Biochemist: The target is the Mlr3986 protein from Bacillota, and the binder is a nanobody, with each chain numbered sequentially.

Target: MFDEFDDKEITKNQDGSFTVTTSLPEAITTYFQASNSYDSNLLAKCFAEDAILYDDGQNYHGPSAIKAHIIVANNDLLVKTDITNAIEKNSEMVITATLSGNFDGSPVALDYYFTMKDQKIVMLKIILAGD

Starting nanobody: EVQLLESGGGEVQPGGSLRLSCAASGFTLGSHHMSWYRQAPGKQREWVSVIEKSGGTDYAESVKGRFTISRDNAKNTLYLQMSSLRAEDTAVYYCAKAASLTGLHKSYWGQGTLVTVKP

Backbone model:
């Protein structure tokens, strides 16, 4: 089997964390593609059946709830999400992305904490980027 | 100004039915994805159903086959038809127009309507 397209380039940062620079798990790249294209069916397929999304103090359980929240969150705002950094840390993939759109305070940076299971997203936590 | 007003809640016995309404003003409801959420006492708010701009619908697993989301664009009103109600469906039900991720942009929620399912 020669299907190795997982070109992982990992950069060690000064704080001891690592930046993944060349490839991300397919479910994560598909998540951002589906989010940016507002493709609700593709977005739902990124998640495990038992997946949990945490956003703004609320948990959303399962792919249907998660896709509904993401679609509703972007409804009038024409949100575009651009990845700016990716770090693997404590068995999580931490993606920093810039959200831009039709809202006060645009653009804003968010951190996405992805936990993977069987090549699907099983946990996603979204918070303001910041340290 | 965007406003959402839920109505149609009440007290019902298990197996009963209710139809919730959400009257929208300040925007064209049919041009947006719209959802129902609910919050039982002492619990976090949970998603119930969505109707997409396209008319596509989806439901939480716990309500599939029992609840139907719909809309009447001429009346600018969202509906939730609930049937085969169970005690665990007791909650305040809210309709919602989009929020930004992390709550950075204003979300619009109604005041909610209480559904009580009594034995």
């Amino acid at each position: 089997m020669f299907d190795e397209f997982d070109d992982k380039e990992i950069t060690k940062n000064q704080d001891g964390s690592f930046t993944v620079t060349t490839s991300l798990p397919e479910a994560i790249t598909t998540y951002f593609q589906a989010s940016n294209s507002y493709d609700s069916n593709l977005l739902a397929k990124c998640f495990a059946e038992d997946a949990i999304l945490y956003d703004d103090g609320q948990n959303y359980h399962g792919p249907s709830a998660i896709k509904a929240h993401i679609i509703v969150a972007n409804n009038d705002l024409l949100v575009k999400t651009d990845i700016t950094n990716a770090i693997e840390k404590n068995s999580e993939m931490v993606i920093t992305a810039t959200l831009s759109g039709n809202f006060d305070g645009s653009p804003v940076a968010l951190d996405y904490y992805f936990t993977m299971k069987d090549q699907k997203i099983v946990m996603l936590k979204i918070i303001l980027a910041g340290d | 100004e965007v406003q959402l007003l839920e109505s149609g809640g009440g007290e019902v016995q298990p197996g009963g039915s209710l139809r919730l309404s959400c009257a929208a003003s300040g925007f064209t409801l049919g041009s947006h994805h719209m959802s129902w959420y609910r919050q039982a006492p002492g619990k976090q708010r949970e998603w119930v159903s969505v109707i997409e701009k396209s008319g596509g619908t989806d439901y939480a697993e716990s309500v599939k086959g029992r609840f139907t989301i719909s809309r009447d664009n001429a009346k600018n009103t969202l509906y939730l038809q609930m049937s085969s109600l169970r005690a665990e469906d007791t909650a305040v039900y809210y309709c919602a127009k989009a929020a930004s991720l992390t709550g950075l942009h204003k979300s619009y929620w109604g005041q909610g309507t209480l559904v009580t399912v009594k034995p």

Where is the site?

Structural biologist: It spans the target's helix from Ser64 to Leu77, the region around Asp55 and Asp56, and a hydrophobic patch including Val108, Leu110 and Ile126. Every structure and effect on binding here is computed from a model's assessment of the interface, not measured. Each mutant is built on and compared with the best design so far, the reference.

Biochemist: What does Ser100 to Ile do in the nanobody's CDR3?

Structural biologist: It is inferior by the score. Serine only grazes target Asp55, Ala73 and Leu77, and the mutant cannot be placed reliably. A branched side chain may fit poorly here.

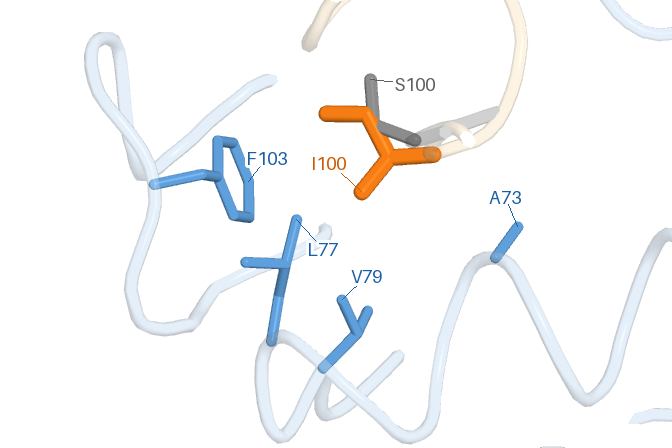
Ser100 to Ile, with the old side chain gray, the new one orange, and target Ala73, Leu77 and Phe103 blue. Throughout, dashed lines are the polar contacts of just the one model drawn; the text counts only contacts that most of the models share.

Biochemist: And Glu52 to Ala, in CDR2?

Structural biologist: That mutant is inferior too. Glutamate lightly touches target Ser40 and Ile71, and alanine may be too short to reach them, though its pose is uncertain.

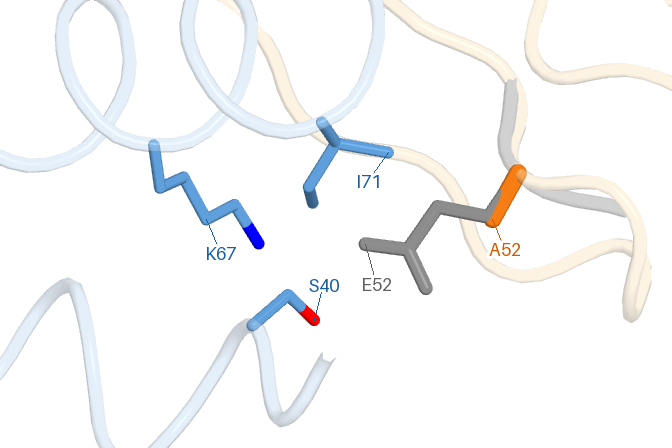
Glu52 to Ala, overlaid on the reference pose beside target Ser40, Lys67 and Ile71.

Biochemist: What about Ala98 to Gly, in CDR3?

Structural biologist: By the score it is superior, and it becomes the reference. Alanine rests against target Val72, whereas glycine forms a backbone-to-backbone hydrogen bond with it. Losing the methyl group probably lets the loop approach the helix more closely.

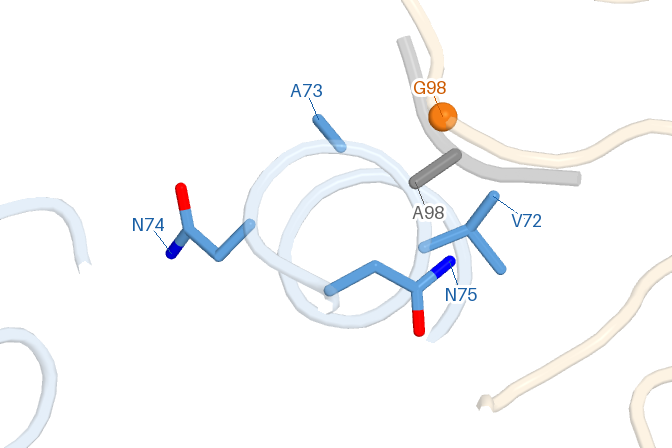
Ala98 to Gly beside target Val72, Ala73 and Asn75.

Biochemist: How does Thr102 to Lys fare in the same loop?

Structural biologist: It comes out about level, so threonine stays. Lysine keeps the backbone hydrogen bond to target Asp55 and the packing against Leu110 and Ile127, but loses Ile126. A new bond from binder His105 to the backbone of target Ala73 may compensate.

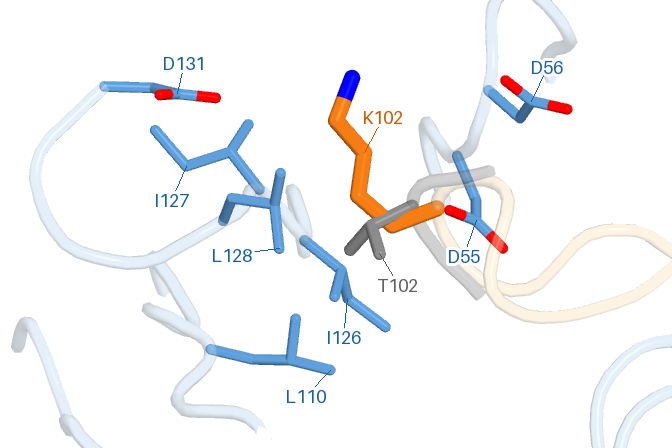
Thr102 to Lys among target Asp55, Leu110, Ile126 and Ile127.

Biochemist: Suppose the edit is Gly98 to Trp.

Structural biologist: The result is far inferior by the score, with no dependable pose. An indole ring probably cannot fit where glycine's backbone bonds to target Val72.

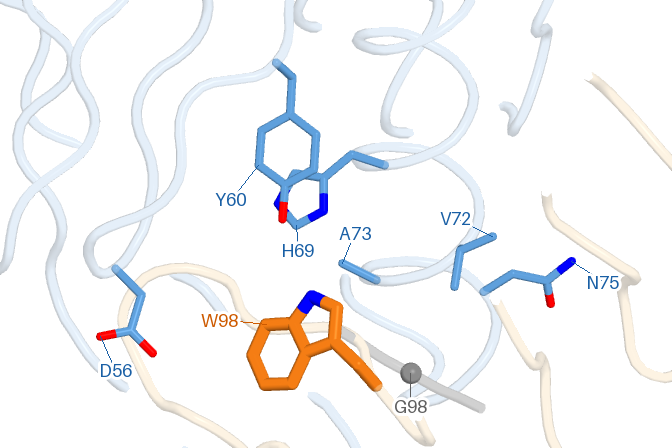
Gly98 to Trp near target Tyr60, His69 and Val72.

Biochemist: And Gly98 to Glu?

Structural biologist: Also far inferior, and the complex is uncertain. Since two such different side chains both do badly, bulk is the likely obstacle to that backbone bond with target Val72.

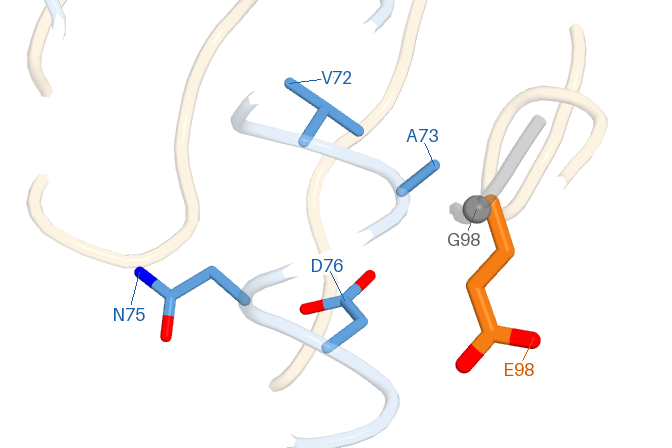
Gly98 to Glu beside target Val72, Asn75 and Asp76.

Biochemist: What happens with His32 to Asn in CDR1, plus Gly103 to Asn in CDR3?

Structural biologist: The pair is inferior to the reference. His32 lies against target Asn75 and Asp76 and hydrogen-bonds to the latter, while Asn32 bonds to Asn75 instead. Binder position 103 only skims target Asp56 before and after. Losing the Asp76 bond may matter, but the edits cannot be judged separately.

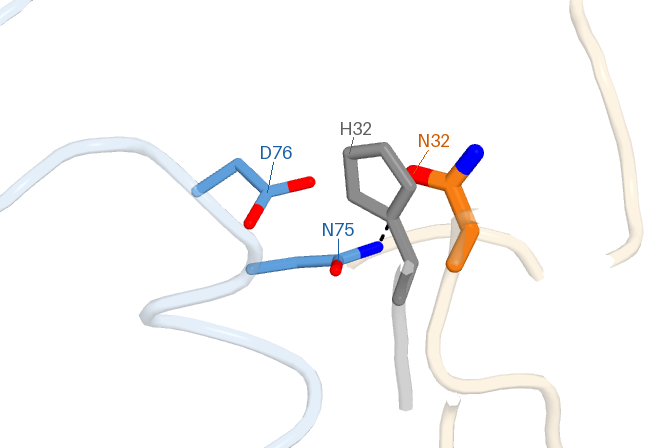
His32 to Asn beside target Asn75 and Asp76.

Biochemist: How about His32 to Arg with Thr102 to Asn?

Structural biologist: By the score, that is inferior. Arg32 hardly reaches target Asp76, giving up histidine's hydrogen bond. Asn102 retains the backbone bond to target Asp55 and contact with Ile127, but loses Leu110 and Ile126. Threonine's methyl group may suit that hydrophobic surface better, although either edit could be responsible.

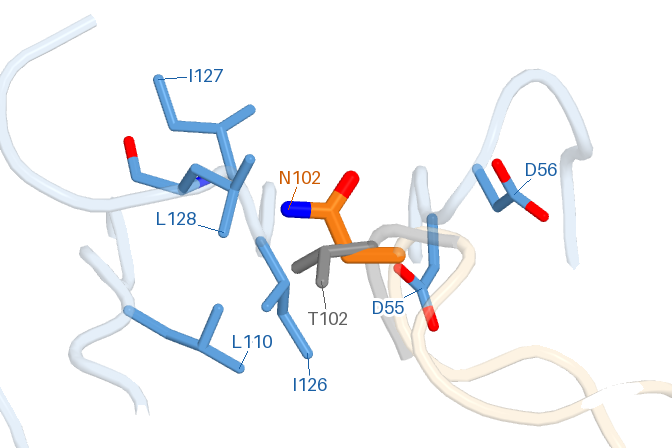
Thr102 to Asn among target Asp55, Leu110, Ile126 and Ile127.

Biochemist: What does Ser100 to His give?

Structural biologist: An inferior mutant. Serine just brushes target Asp55 and His69, while histidine hydrogen-bonds to Asp56 and makes a backbone bond to His69. Binder Leu101 loses its packing against target Asp55, but the contacts mostly look like gains and do not explain the outcome.

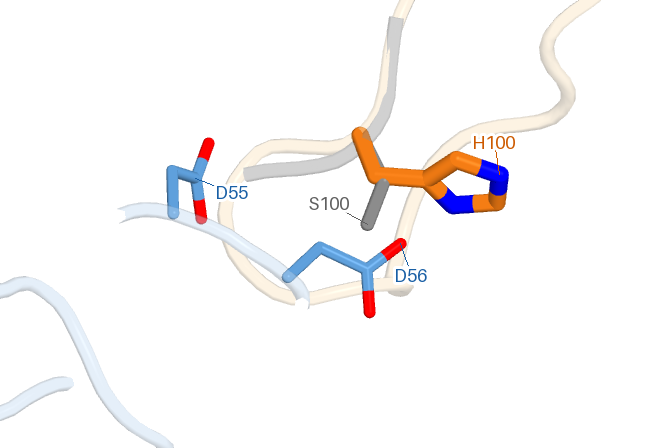
Ser100 to His beside target Asp55 and Asp56.

Biochemist: And Asp58 to Ala in CDR2, combined with Leu101 to Val in CDR3?

Structural biologist: Together they are far inferior by the score, and yield no trustworthy pose. Alanine cannot make Asp58's hydrogen bond to target Ser64, and valine may fall short of target Asp55, Ala73 and Ile126, which leucine touches. Each edit's share is unknown.

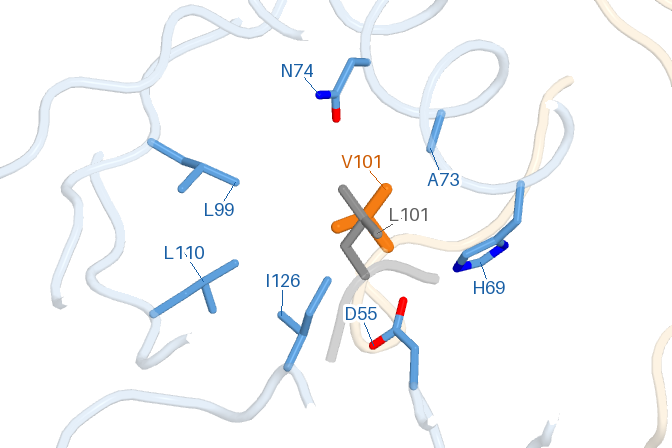
Leu101 to Val among target Asp55, Ala73 and Ile126.

Biochemist: What about His33 to Arg, in CDR1?

Structural biologist: It is far inferior. Histidine sits against target Ile71 and Asn75, with a backbone hydrogen bond to Asn75. The mutant's placement is unreliable, but a long, charged arginine may be hard to accommodate against the helix.

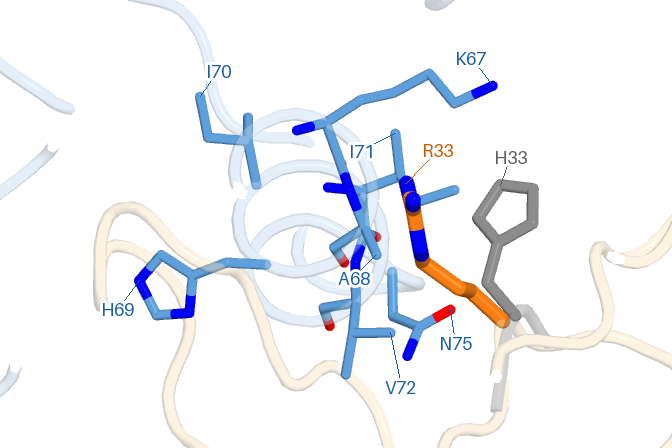
His33 to Arg, overlaid on the reference pose beside target Ile71, Val72 and Asn75.

Biochemist: Take Ala96 to Leu with Leu101 to Lys, both in CDR3.

Structural biologist: The score is about unchanged, and neither edit is kept. Leu96 presses against target Val72, which alanine scarcely reaches, while Lys101 has no stable contact to replace leucine's. A gain may be cancelling a loss.

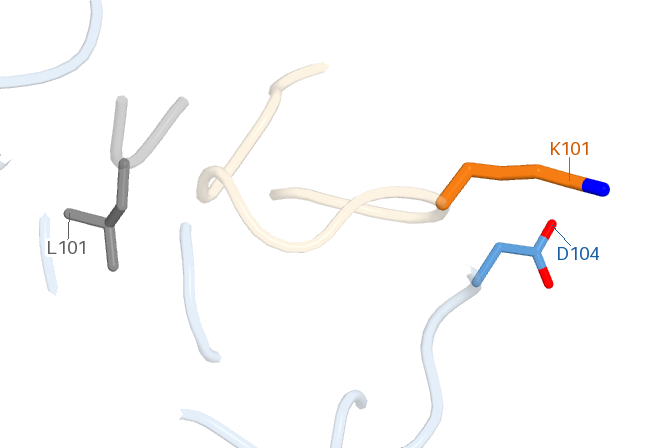
Leu101 to Lys near target Asp104, with the reference binder overlaid on the new pose.

Biochemist: How does Glu52 to Arg compare?

Structural biologist: It is far inferior by the score. In this reference, glutamate forms a salt bridge with target Lys67 and leans on Ile71. Reversing the charge plausibly brings repulsion from Lys67, though there is no reliable pose to show it.

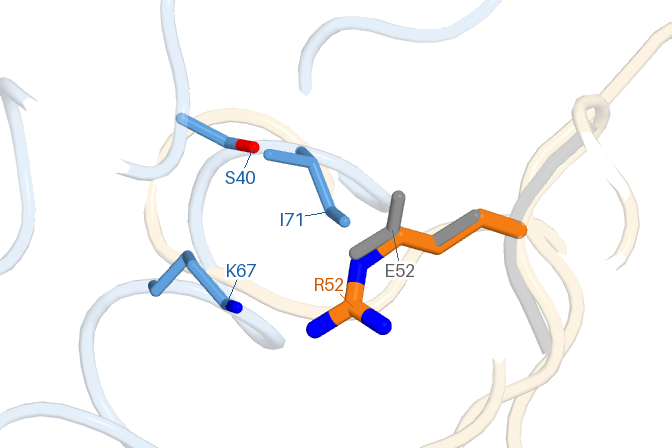
Glu52 to Arg, overlaid on the reference pose beside target Ser40, Lys67 and Ile71.

Biochemist: And Ala99 to Gly, in CDR3?

Structural biologist: Roughly a tie, so alanine remains. Both residues make only glancing contact with target His69, Val72 and Ala73. Binder Glu52 loses its salt bridge to target Lys67 at little apparent cost.

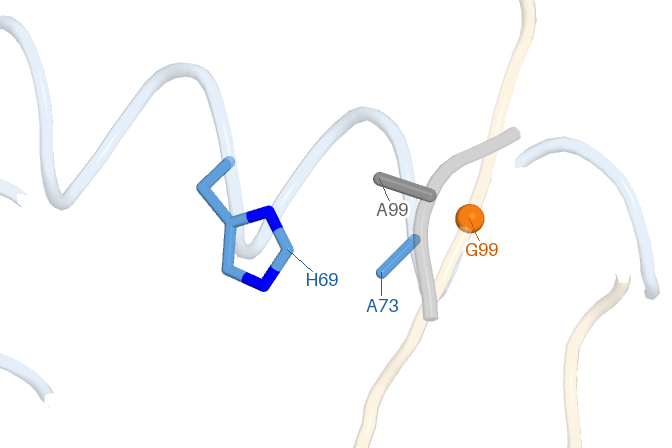
Ala99 to Gly beside target His69 and Ala73.

Biochemist: What comes of Leu101 to Asp?

Structural biologist: That mutant is inferior, and its pose is uncertain. Leucine lies against target Asp55, Ala73 and Ile126, so aspartate would put negative charge beside another carboxylate and nonpolar groups, a likely mismatch.

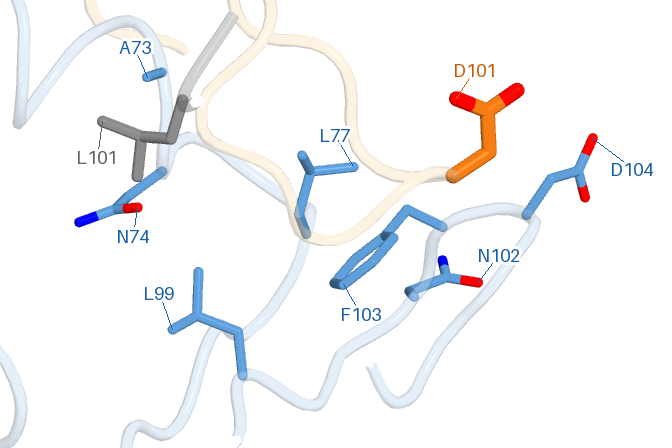
Leu101 to Asp, overlaid on the reference pose near target Ala73, Leu77 and Leu99.

Biochemist: What if His32 to Asn accompanies Leu101 to His?

Structural biologist: This pair is superior by the score and becomes the reference. His101 still meets target Asp55 and Ala73, but lacks leucine's Ile126 contact and backbone bond to Asp55. Asn32 only grazes target Asp76. Elsewhere, binder Thr102 gains a hydrogen bond to the backbone of target Asp56, and binder His33 trades its backbone bond to target Asn75 for a side-chain one. Histidine may suit the partly acidic surroundings of position 101, but neither edit is tested alone.

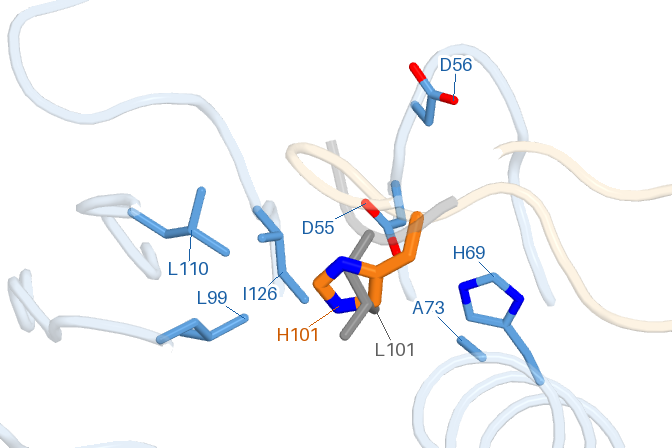
Leu101 to His among target Asp55, Asp56, Ala73 and Ile126.

Biochemist: And Glu52 to Tyr?

Structural biologist: It is far superior by the score and is carried forward. Glutamate by now barely reaches target Ser40, whereas tyrosine settles against Ile71, suggesting that a broad ring suits this nonpolar part of the helix. Binder His101 gains a hydrogen bond to target Asp55 and contact with Ile126, and binder Gln44 bonds to target Asn59. Binder Val50 and Asp58 lose their contacts with target Ala68 and Ser64, respectively.

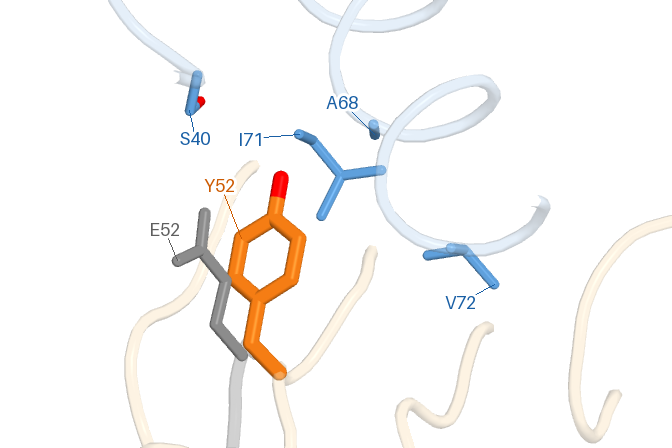
Glu52 to Tyr beside target Ser40, Ala68, Ile71 and Val72.

Biochemist: What does Gly103 to Phe do?

Structural biologist: It scores about the same, so glycine stays. The new ring reaches target Leu99, Phe103, Val108 and Leu110, a patch glycine hardly touches. However, binder His101 stops packing against target Asp55 and Ile126, which may offset the gain.

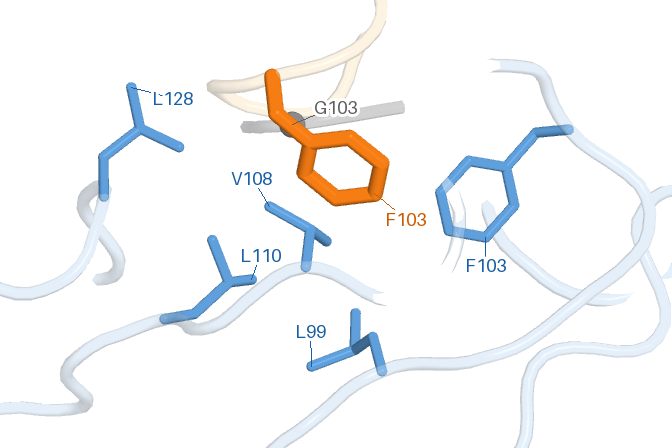
Binder Gly103 to Phe among target Leu99, Phe103, Val108 and Leu110.

Biochemist: Which design is best overall?

Structural biologist: The one carrying His32 to Asn, Glu52 to Tyr, Ala98 to Gly and Leu101 to His. It is far superior to the start by the score, and its interface is predicted with confidence.

Its sequence: EVQLLESGGGEVQPGGSLRLSCAASGFTLGSNHMSWYRQAPGKQREWVSVIYKSGGTDYAESVKGRFTISRDNAKNTLYLQMSSLRAEDTAVYYCAKGASHTGLHKSYWGQGTLVTVKP

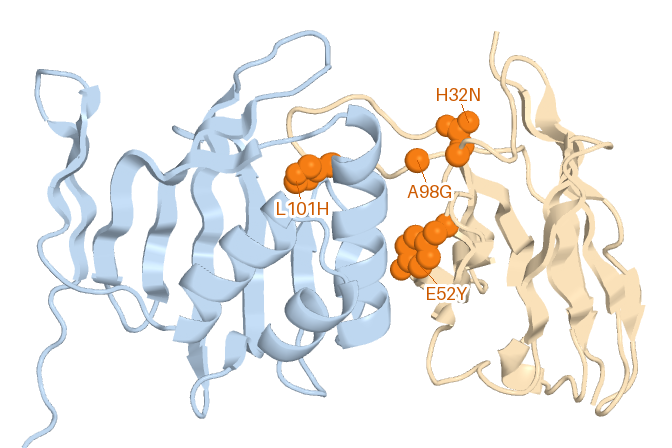
The whole final complex, with the target pale blue, the binder pale orange and side chains that differ from the start as orange spheres.

Biochemist: So what does this target want from a binder?

Structural biologist: Along the helix, the predictions favor tyrosine at binder position 52 against target Ile71, glycine at 98, and histidine at 33 against target Val72 and Asn75. Binder Lys53 and Asp58 form salt bridges with target Asp76 and Lys67, respectively. The binder's framework takes part too, with Trp47 covering the helix and Gln44 and Arg45 bonding to a target strand.

In CDR3, they favor serine at 100 and histidine at 101, the latter seen only together with Asn32, as hydrogen-bond partners for target Asp56 and Asp55. Binder Thr102 bonds to that same acidic region while touching target Leu110, Ile127 and Leu128, though lysine there scores similarly.

The predictions disfavor bulk at binder position 98, arginine at 33 or 52, alanine at 52, isoleucine or histidine at 100, and aspartate at 101. Extra contacts alone, as at 100 and 103, do not ensure stronger predicted binding.